Mutating a nanobody against the L-lactate utilization operon repressor

The target was the L-lactate utilization operon repressor from Lachnospiraceae.

Target sequence, possibly a single domain: MDKESVQATSPKAYDQVLEYLKTLIKNKDISYGGKIPSERELMETLRISRNSVREALRILEHTGVLESRHGKGNFLVNRMGESLSSVFSMLVLMEESNYREVNQLRSVLEKQAYVQACALISEEGKEKAGAIINRMENGDLEERMRSDHELHHLVFEYSQNRLLILLMDALSEIIRSEGEVVLRQAASIDTEEWIALHKNIAICLIEGNIQEGLLALEEHYEWLERDIKM

Starting nanobody, numbered sequentially rather than by an antibody scheme: QLQLVESGGGLVQPGGSLRLSCEASGFTFSTSKMYWYRQAPGKQRELVAFINPRGSTNYADSVKGRFTISRDNAKNTVYLQMNSLRPEDTAIYYCAKPDVVGGGLYYYWGKGTPVTVSS

The two are predicted to dock like this:
Amino acid sequence: MDKESVQATSPKAYDQVLEYLKTLIKNKDISYGGKIPSERELMETLRISRNSVREALRILEHTGVLESRHGKGNFLVNRMGESLSSVFSMLVLMEESNYREVNQLRSVLEKQAYVQACALISEEGKEKAGAIINRMENGDLEERMRSDHELHHLVFEYSQNRLLILLMDALSEIIRSEGEVVLRQAASIDTEEWIALHKNIAICLIEGNIQEGLLALEEHYEWLERDIKM
Amino acid sequence: QLQLVESGGGLVQPGGSLRLSCEASGFTFSTSKMYWYRQAPGKQRELVAFINPRGSTNYADSVKGRFTISRDNAKNTVYLQMNSLRPEDTAIYYCAKPDVVGGGLYYYWGKGTPVTVSS
């Protein structure tokens, strides 16, 4: 056996197609929203069967990397957040995880995002934070729920870390779609205290008071855990 | 009507102690973050300490270990215990409450209580 030739096995068709797409992206031969090479081009370039190409493309579509458009071919997209949300939802449904663990992870991610957001938030971002709180104070339960989401999302946006945003969006979708009843109850009990917790998060963000803002976030997540009865 | 009324200032010798009080009304005190600031003559107002609704605290470096902020929610009062006072602590001390009003950050201020540290 040659020391440098390593016993290479041909990767599965999926791996071959994926690596080829990575090469095209790295070389800038295709860009975001751009058209993927046709099935025939993939067959010829990679020397794999049509059925293997179709199977690989179906897998890539399911993972959110490409989108099939009828009669027009396949296009490079980013819907990987939807696929990630589906994975997390399945873990909870199969009881391999639960809402408590989802909220623990959300807490860790948001604390890190908050540190970054305090350093990076613009004057426009500070105005948005204030406007969100104003709507929360003056709105009904639906507005309080929407404003809660918007404030947390604002923190992640100003972290300027796209992976943090992706992960938080996926985790929050689980809570919104399957844990909404618990969140609504938490937001309707002791409404004044709920608003005060969120107001303190926003004040600390606007002032750049990282340590106090992290304490406020911890209080927020502890509040949610009191009302999670699973 | 929101009011913050400071008291307890005065003249004290270096190394002495004072306890400042700020009595609050016109808002829900127990859920409010409360601040102490000070302003020496000719200088900008500076943060001394703050206390969150649930009791966590923070201090300016210049007063750490000497000053203690506390609150009594039953009396709607925030305190500043000032020990080991120095001439550079001479200032007017202000109680403050931050809030978001009309979508913007705003501070409500008391009238202040003067503290003089001198021989």
């Amino acid at each position: 056996m040659d020391k440098e030739s390593v016993q290479a096995t041909s990767p599965k068709a999926y791996d071959q197609v994926l690596e080829y797409l990575k090469t095209l992206i790295k070389n800038k031969d295709i860009s975001y929203g751009g058209k993927i090479p046709s099935e025939r081009e993939l067959m010829e370039t990679l020397r794999i069967s049509r059925n293997s190409v179709r199977e690989a493309l179906r897998i890539l579509e399911h993972t959110g990397v490409l989108e099939s458009r009828h009669g027009k071919g396949n296009f490079l997209v980013n819907r990987m957040g939807e696929s990630l949300s589906s994975v997390f939802s399945m873990l909870v449904l199969m009881e391999e995880s639960n809402y408590r663990e989802v909220n623990q992870l959300r807490s860790v991610l948001e604390k890190q995002a908050y540190v970054q957001a305090c350093a990076l938030i613009s004057e426009e971002g500070k105005e948005k934070a204030g406007a969100i709180i104003n709507r929360m104070e003056n709105g009904d339960l639906e507005e309080r729920m929407r404003s809660d989401h918007e404030l947390h999302h604002l923190v992640f946006e100003y972290s300027q870390n796209r992976l943090l945003i992706l992960l938080m969006d996926a985790l929050s979708e689980i809570i919104r779609s399957e844990g909404e009843v618990v969140l609504r109850q938490a937001a309707s009990i002791d409404t004044e205290e709920w608003i005060a917790l969120h107001k303190n998060i926003a004040i600390c963000l606007i002032e750049g008071n990282i340590q106090e803002g992290l304490l406020a976030l911890e209080e927020h997540y502890e509040w949610l855990e009191r009302d999670i009865k699973m | 009507q929101l009011q913050l009324v400071e008291s307890g200032g005065g003249l004290v010798q270096p190394g002495g102690s004072l306890r400042l009080s700020c009595e609050a009304s016109g808002f829900t005190f127990s859920t409010s973050k409360m601040y102490w600031y000070r302003q020496a003559p000719g200088k900008q107002r500076e943060l001394v300490a703050f206390i969150n609704p649930r009791g966590s605290t923070n201090y300016a470096d210049s007063v750490k270990g000497r000053f203690t902020i506390s609150r009594d929610n039953a009396k709607n009062t925030v305190y500043l215990q000032m020990n080991s006072l120095r001439p550079e602590d001479t200032a007017i001390y202000y109680c403050a409450k931050p809030d978001v009003v009309g979508g913007g950050l705003y501070y409500y201020w008391g009238k202040g209580t003067p503290v003089t540290v001198s021989s």

Every structure and every change in binding described here was predicted by computation, not measured.

Step 1. The mutation Asn52Gly removed a side chain from the nanobody's CDR2 that had only grazed the target's Asn200 and Leu215. Computed binding went up, and the variant became the incumbent. Gly52 made no lasting contact itself, but the binder's Lys33 now lay against target Glu212, and its Phe50 against target Asn209. Removing a side chain that contributed little probably let its neighbours settle closer.

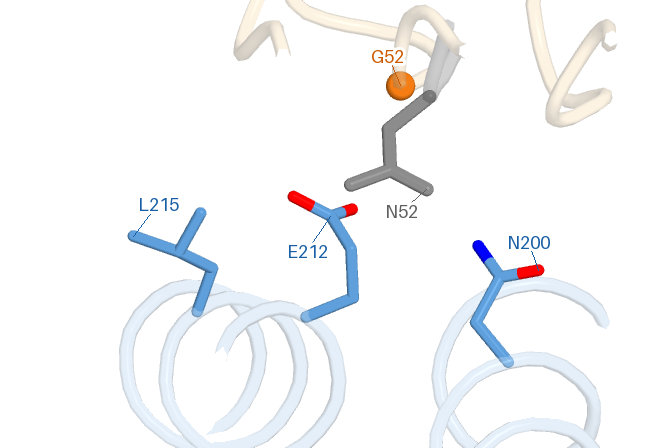
Asn52Gly, with the old side chain in gray, the new residue in orange and target residues Asn200, Glu212 and Leu215 in blue. The close-ups each come from a single predicted structure, whose polar contacts are dashed; some don't hold up in repeat predictions, and the text doesn't count them.

Step 2. In CDR1, Lys33Arg replaced a lysine that rested on the target's Cys204 and Glu212. Predicted binding was essentially unchanged, and the incumbent stayed. The arginine lay against target Asn200 instead. The binder's Leu105 gained contact with target Glu207, but its Tyr35 lost a hydrogen bond to that glutamate, and its Phe50 and Val100 lost some packing. The gains and losses seem to have cancelled.

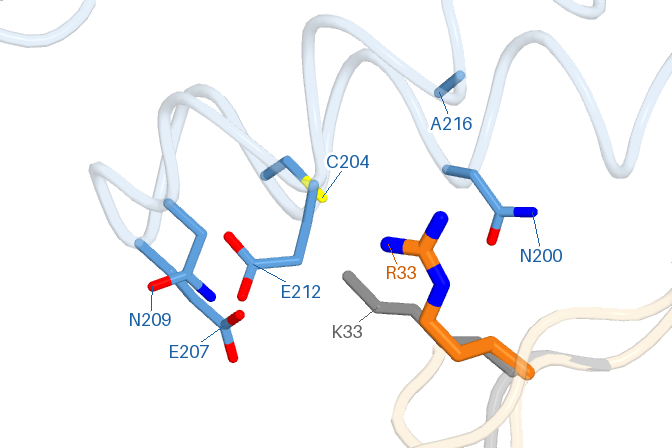
Lys33Arg, with target residues Asn200, Cys204, Glu207 and Glu212 among those drawn.

Step 3. Leu105Tyr put an aromatic ring in CDR3 where leucine had nestled against the target's Ile203 and Ile206. The variant was predicted to bind far more weakly and was dropped. It could not be placed reliably on the target, so there were no new contacts to read. A longer, rigid side chain with a polar tip may simply not fit this aliphatic patch.

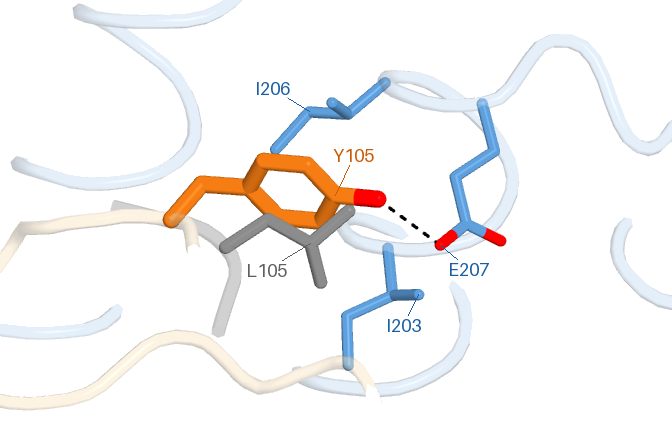
Leu105Tyr beside the target's Ile203, Ile206 and Glu207.

Step 4. Val100Ile added one carbon to a CDR3 side chain seated among the target's Gly130, Ile133, Lys199 and Ile203. The mutation was predicted to strengthen binding and joined Gly52 in the incumbent. Ile100 covered much the same surface, touching target Gly130, Ile133 and Ile203. With no new partner involved, the likeliest explanation is that it filled this largely nonpolar site between helices more completely.

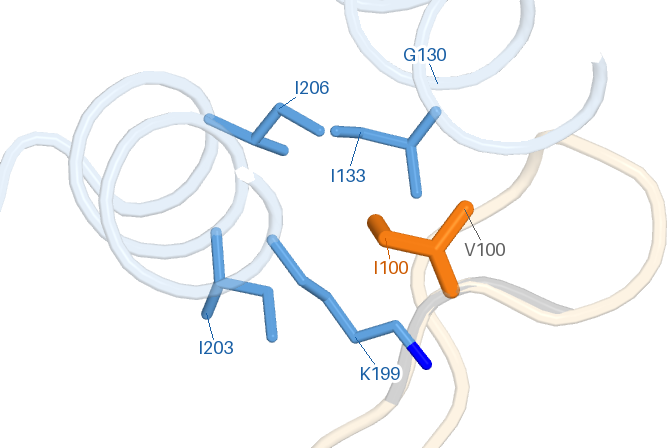
Val100Ile among target residues Gly130, Ile133, Lys199, Ile203 and Ile206.

Step 5. Lys33Arg was tried on the new incumbent, where the lysine touched the target's Cys204 and Glu212 and formed a salt bridge with its Glu207. Computed binding held level, and lysine was retained. The arginine bridged to target Glu219 instead, hydrogen-bonded to the backbone of Glu212 and touched Asn200 and Ala216. Among other adjustments, the binder's Tyr35 again lost its hydrogen bond. Arginine apparently traded one set of interactions for another of similar worth.

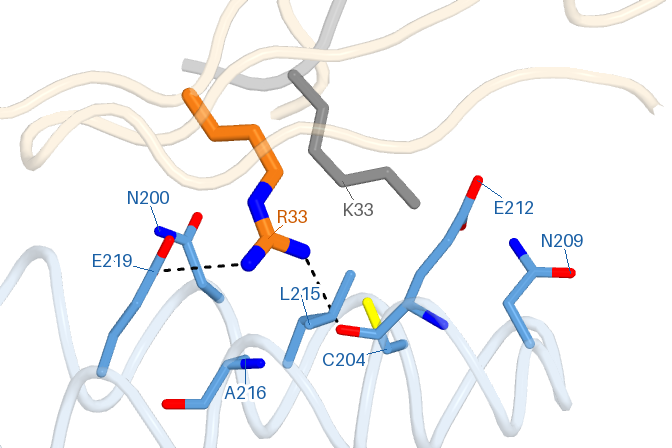
Lys33Arg, with target residues including Asn200, Cys204, Glu212, Ala216 and Glu219.

Step 6. Tyr35Asn shortened a CDR1 residue that hydrogen-bonded to the target's Glu207. The variant was predicted to bind about as well as the incumbent and was not adopted. Asn35 had no persistent contact with the target, which suggests that the tyrosine's bond was dispensable, perhaps because the binder's Lys33 and Tyr107 also engaged that glutamate.

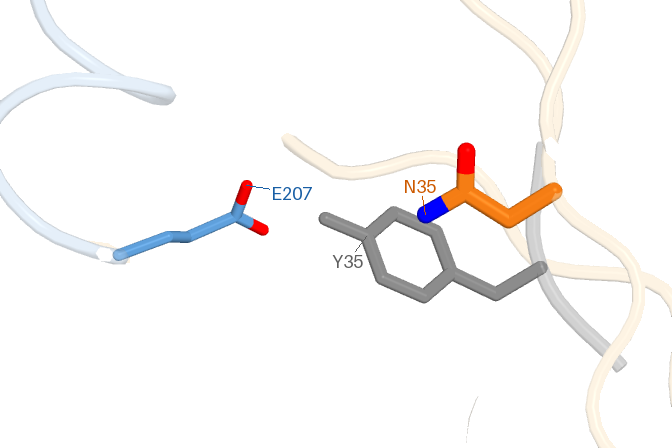
Tyr35Asn and the target's Glu207.

Step 7. In CDR3, Tyr107Arg replaced another hydrogen-bond partner of target Glu207 with a cation. This made no appreciable difference to predicted binding, so the tyrosine stayed. Arg107 formed a salt bridge with the same glutamate, and the binder's Lys33 gained a hydrogen bond to target Asn209. Charged groups must shed water to pair, and that cost may have left the bridge worth no more than the bond it replaced.

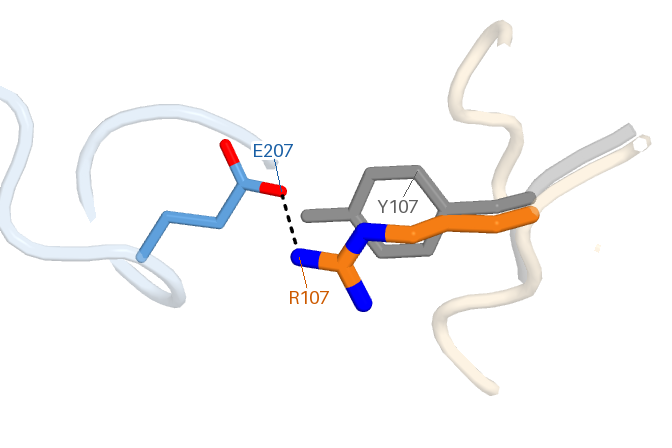
Tyr107Arg next to target residue Glu207.

Step 8. Gly103Asp introduced an acid at a CDR3 position that skimmed the target's Glu127, Gly130, Ala131 and Asn134. Computed binding went down, and the glycine was kept. The aspartate rested on target Ala131, while the binder's Leu105 reached target Glu207. Repulsion from target Glu127 could have contributed, but so could crowding or the loss of glycine's backbone freedom.

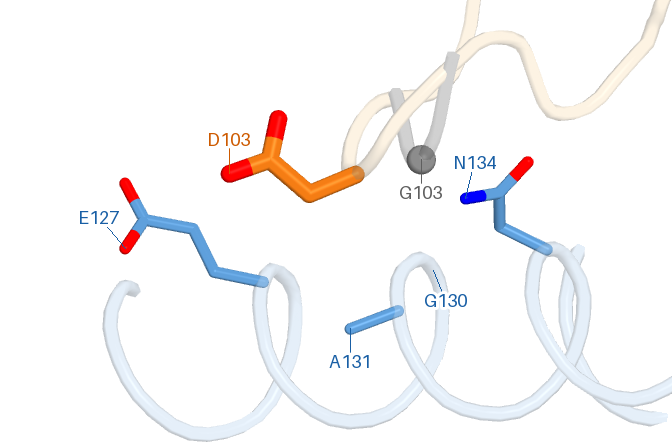
Gly103Asp with the target's Glu127, Gly130, Ala131 and Asn134.

Step 9. Gly52Lys placed a long, charged side chain in CDR2, where glycine had only fleeting contact with target Glu212. The mutation was predicted to weaken binding greatly and was discarded. Lys52 did form a salt bridge with target Glu219, and the binder's Arg54 formed one with target Asp190. However, the binder's Thr28 and Tyr35 lost their hydrogen bonds to target Glu192 and Glu207, respectively. Making room for the lysine probably disturbed the wider fit more than the ion pairs could repay.

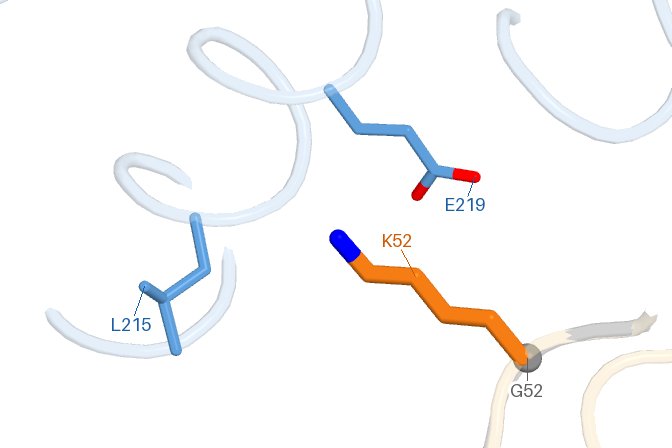
Gly52Lys near target Leu215 and Glu219, with the old binder superimposed on the new pose.

Step 10. Arg54His changed a CDR2 residue that lay along the target's Glu219 and formed a salt bridge with its Glu222. Predicted binding stayed about where it was, and the incumbent stood. The histidine gave up the bridge but kept the packing on Glu219 and added a hydrogen bond to it, which may have been enough to compensate.

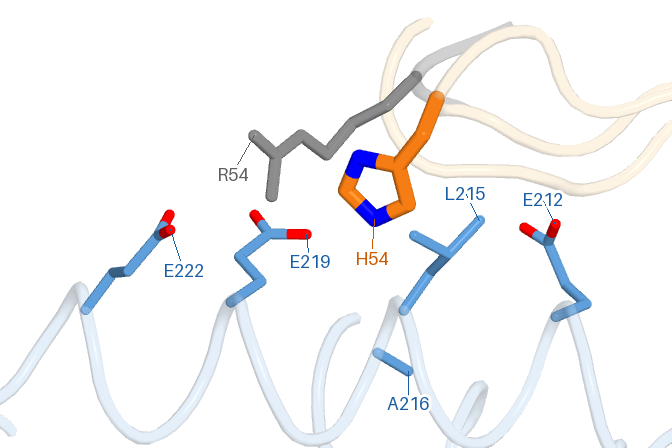
Arg54His with target residues Glu212, Leu215, Ala216, Glu219 and Glu222.

Step 11. Gly103Leu put a hydrophobic side chain on the CDR3 glycine that brushed the target between Glu127 and Asn134. The variant was predicted to bind more weakly and was set aside. Leu103 leaned on target Ala131 and Asn134, while the binder's Thr28 lost its hydrogen bond to target Glu192. Since an acidic and a nonpolar residue both fell short, the position more likely needed glycine's small size or flexibility than any particular chemistry.

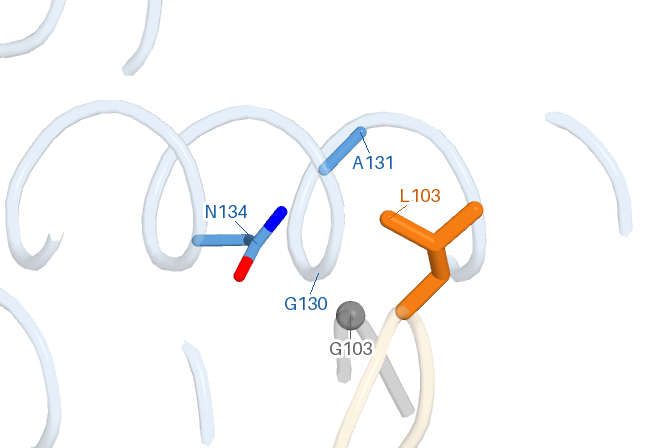
Gly103Leu alongside the target's Gly130, Ala131 and Asn134.

Step 12. Phe50Leu trimmed a CDR2 side chain whose ring sat against the target's Asn209 and Glu212. Computed binding went up, and Leu50 was carried forward with Gly52 and Ile100. The leucine kept only the contact with Glu212, while the binder's Tyr35 now packed against target Glu207 as well as hydrogen-bonding to it. A smaller hydrophobic residue may have preserved the useful packing while letting the tyrosine draw nearer.

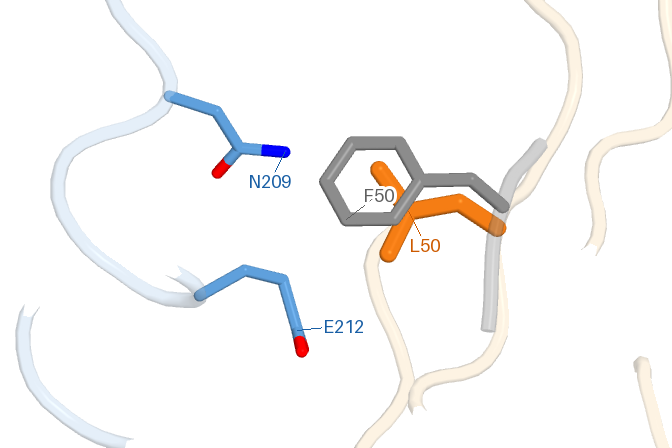
Phe50Leu beside target residues Asn209 and Glu212.

Step 13. Leu50Asn exchanged that leucine, in contact with target Glu212, for a polar residue of similar size. This was predicted to weaken binding, so leucine remained. Asn50 made only glancing contact with target Asn209, and the binder's Lys33 and Tyr35 lost their packing against target Cys204 and Glu207. Being smaller than phenylalanine was evidently insufficient; leucine's nonpolar bulk probably helped to support the adjacent CDR1 side chains.

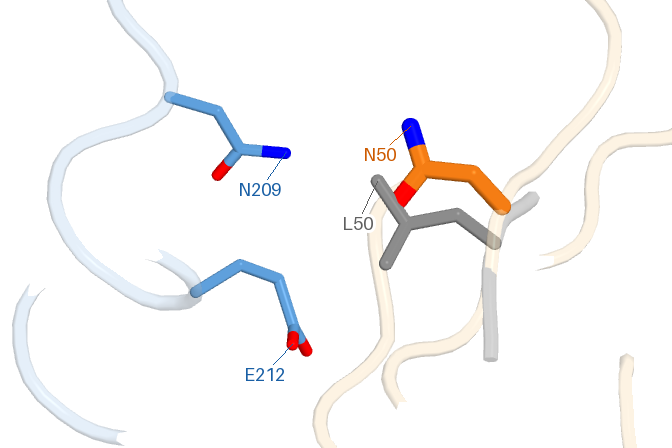
Leu50Asn with the target's Asn209 and Glu212.

Step 14. Ile100Asn brought an amide into CDR3, where the incumbent's isoleucine touched the target's Gly130, Ile133, Lys199 and Ile203. Computed binding went down sharply, and the mutation was rejected. No trustworthy bound arrangement emerged, so the reason has to be inferred from the series. Isoleucine outdid valine and asparagine fell far behind, as expected of a site that rewards the burial of nonpolar surface.

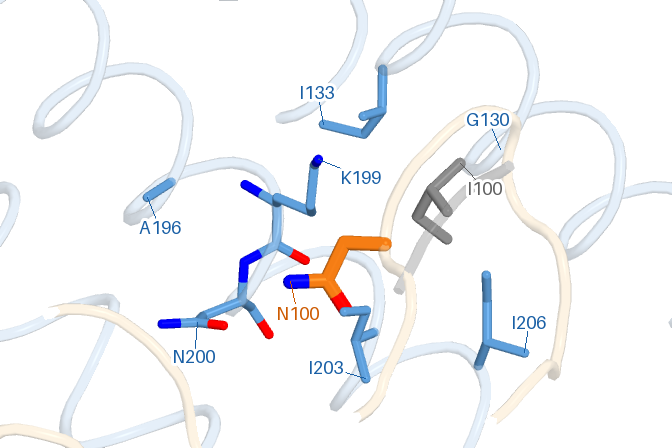
Ile100Asn overlaid on the earlier design's pose, with target residues including Gly130, Ile133, Lys199 and Ile203.

Step 15. Tyr35Arg put a positive charge in CDR1, in place of the ring that packed against and hydrogen-bonded to target Glu207. The variant was predicted to bind much more weakly and was not kept. Arg35 formed salt bridges with target Glu207 and Glu212, but the nanobody shifted. Its Lys33 lost both the bridge to Glu207 and the contact with target Cys204, and its Thr31 lost a backbone hydrogen bond to target Asn200. Because asparagine had been tolerated here, the likely cause was arginine competing with Lys33 rather than the absence of tyrosine.

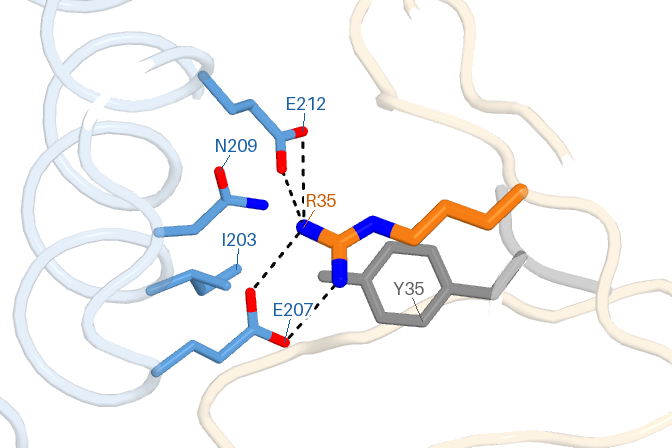
Tyr35Arg among target residues Ile203, Glu207, Asn209 and Glu212.

Step 16. Gly52Leu added an uncharged, branched side chain at the CDR2 glycine that scarcely reached target Glu212. Computed binding went down, leaving the incumbent in place. Leu52 met target Leu215, and the binder's Asn58 engaged target Glu212, but its Ser56 and Thr31 lost hydrogen bonds to target Glu212 and Asn200. Glycine had now outperformed asparagine, lysine and leucine, suggesting that bulk here hindered the seating of the surrounding loops.

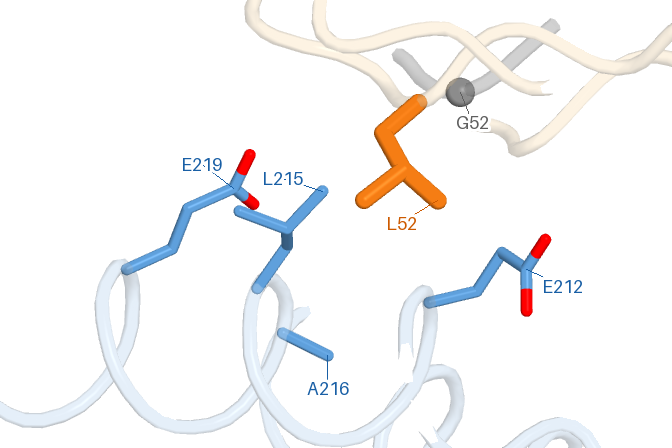
Gly52Leu with the target's Glu212, Leu215, Ala216 and Glu219.

Step 17. Gly102Tyr set a large ring at a CDR3 position that lightly touched target Asn134. The mutation was predicted to weaken binding severely, and the glycine stayed. The model found no dependable placement for the variant, so contacts could not explain the result. The ring may have clashed with the target or altered the loop that presents the binder's Ile100 and Leu105.

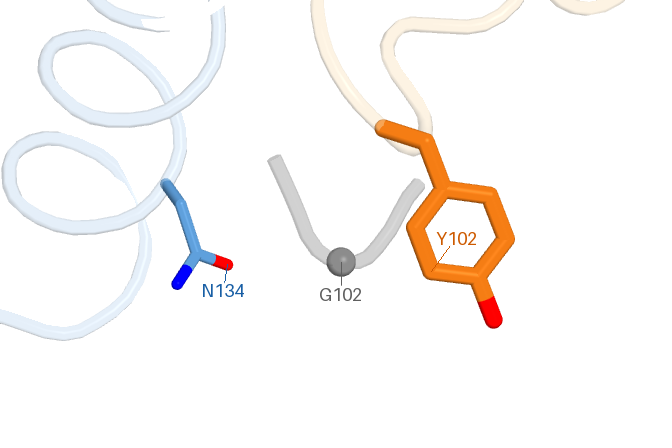
Gly102Tyr overlaid on the earlier design's pose, near target Asn134.

The best design was the incumbent from step 12, carrying Phe50Leu, Asn52Gly and Val100Ile. It was predicted to bind far more tightly than the starting nanobody, although confidence in its modelled interface was only moderate.

Final sequence: QLQLVESGGGLVQPGGSLRLSCEASGFTFSTSKMYWYRQAPGKQRELVALIGPRGSTNYADSVKGRFTISRDNAKNTVYLQMNSLRPEDTAIYYCAKPDIVGGGLYYYWGKGTPVTVSS

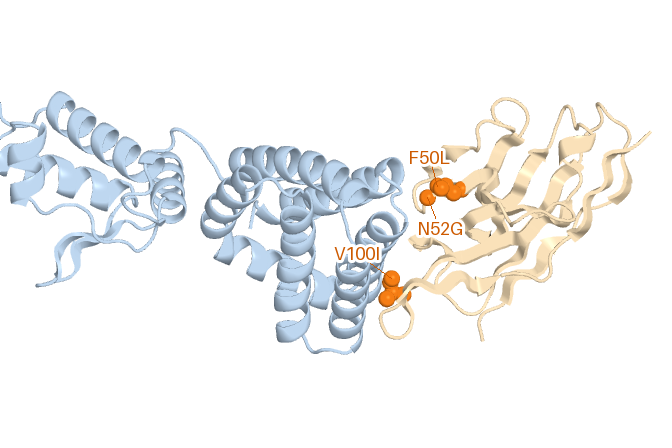
The whole final complex, with the target in pale blue, the binder in pale orange and the residues changed by Phe50Leu, Asn52Gly and Val100Ile as orange spheres.

On this mostly helical site, the predictions favored aliphatic anchors in CDR3. The binder's Ile100 sat against target Gly130, Ile133, Lys199 and Ile203, and its Leu105 against target Ile203 and Ile206. A polar residue at the first position or a tyrosine at the second was very costly. The binder's Pro98 and Asp99, never mutated, added packing on target Ile203 and a salt bridge to target Lys199.

The target's glutamates were met by basic and hydrogen-bonding side chains. Its Glu207 paired with the binder's Lys33, Tyr35 and Tyr107, its Glu212 with binder Ser56, and its Glu219 and Glu222 with binder Arg54. This polar network allowed some latitude, since Lys33Arg, Tyr35Asn, Arg54His and Tyr107Arg each left predicted binding about the same. Beside it, binder position 50 did best with leucine, a medium-sized hydrophobic residue.

The predictions also favored glycine at binder positions 52, 102 and 103, where every alternative tried did worse. They argued against adding positive charge merely because the surface is acidic: lysine at binder position 52 and arginine at 35 both made new salt bridges, yet existing contacts were lost and computed binding went down steeply.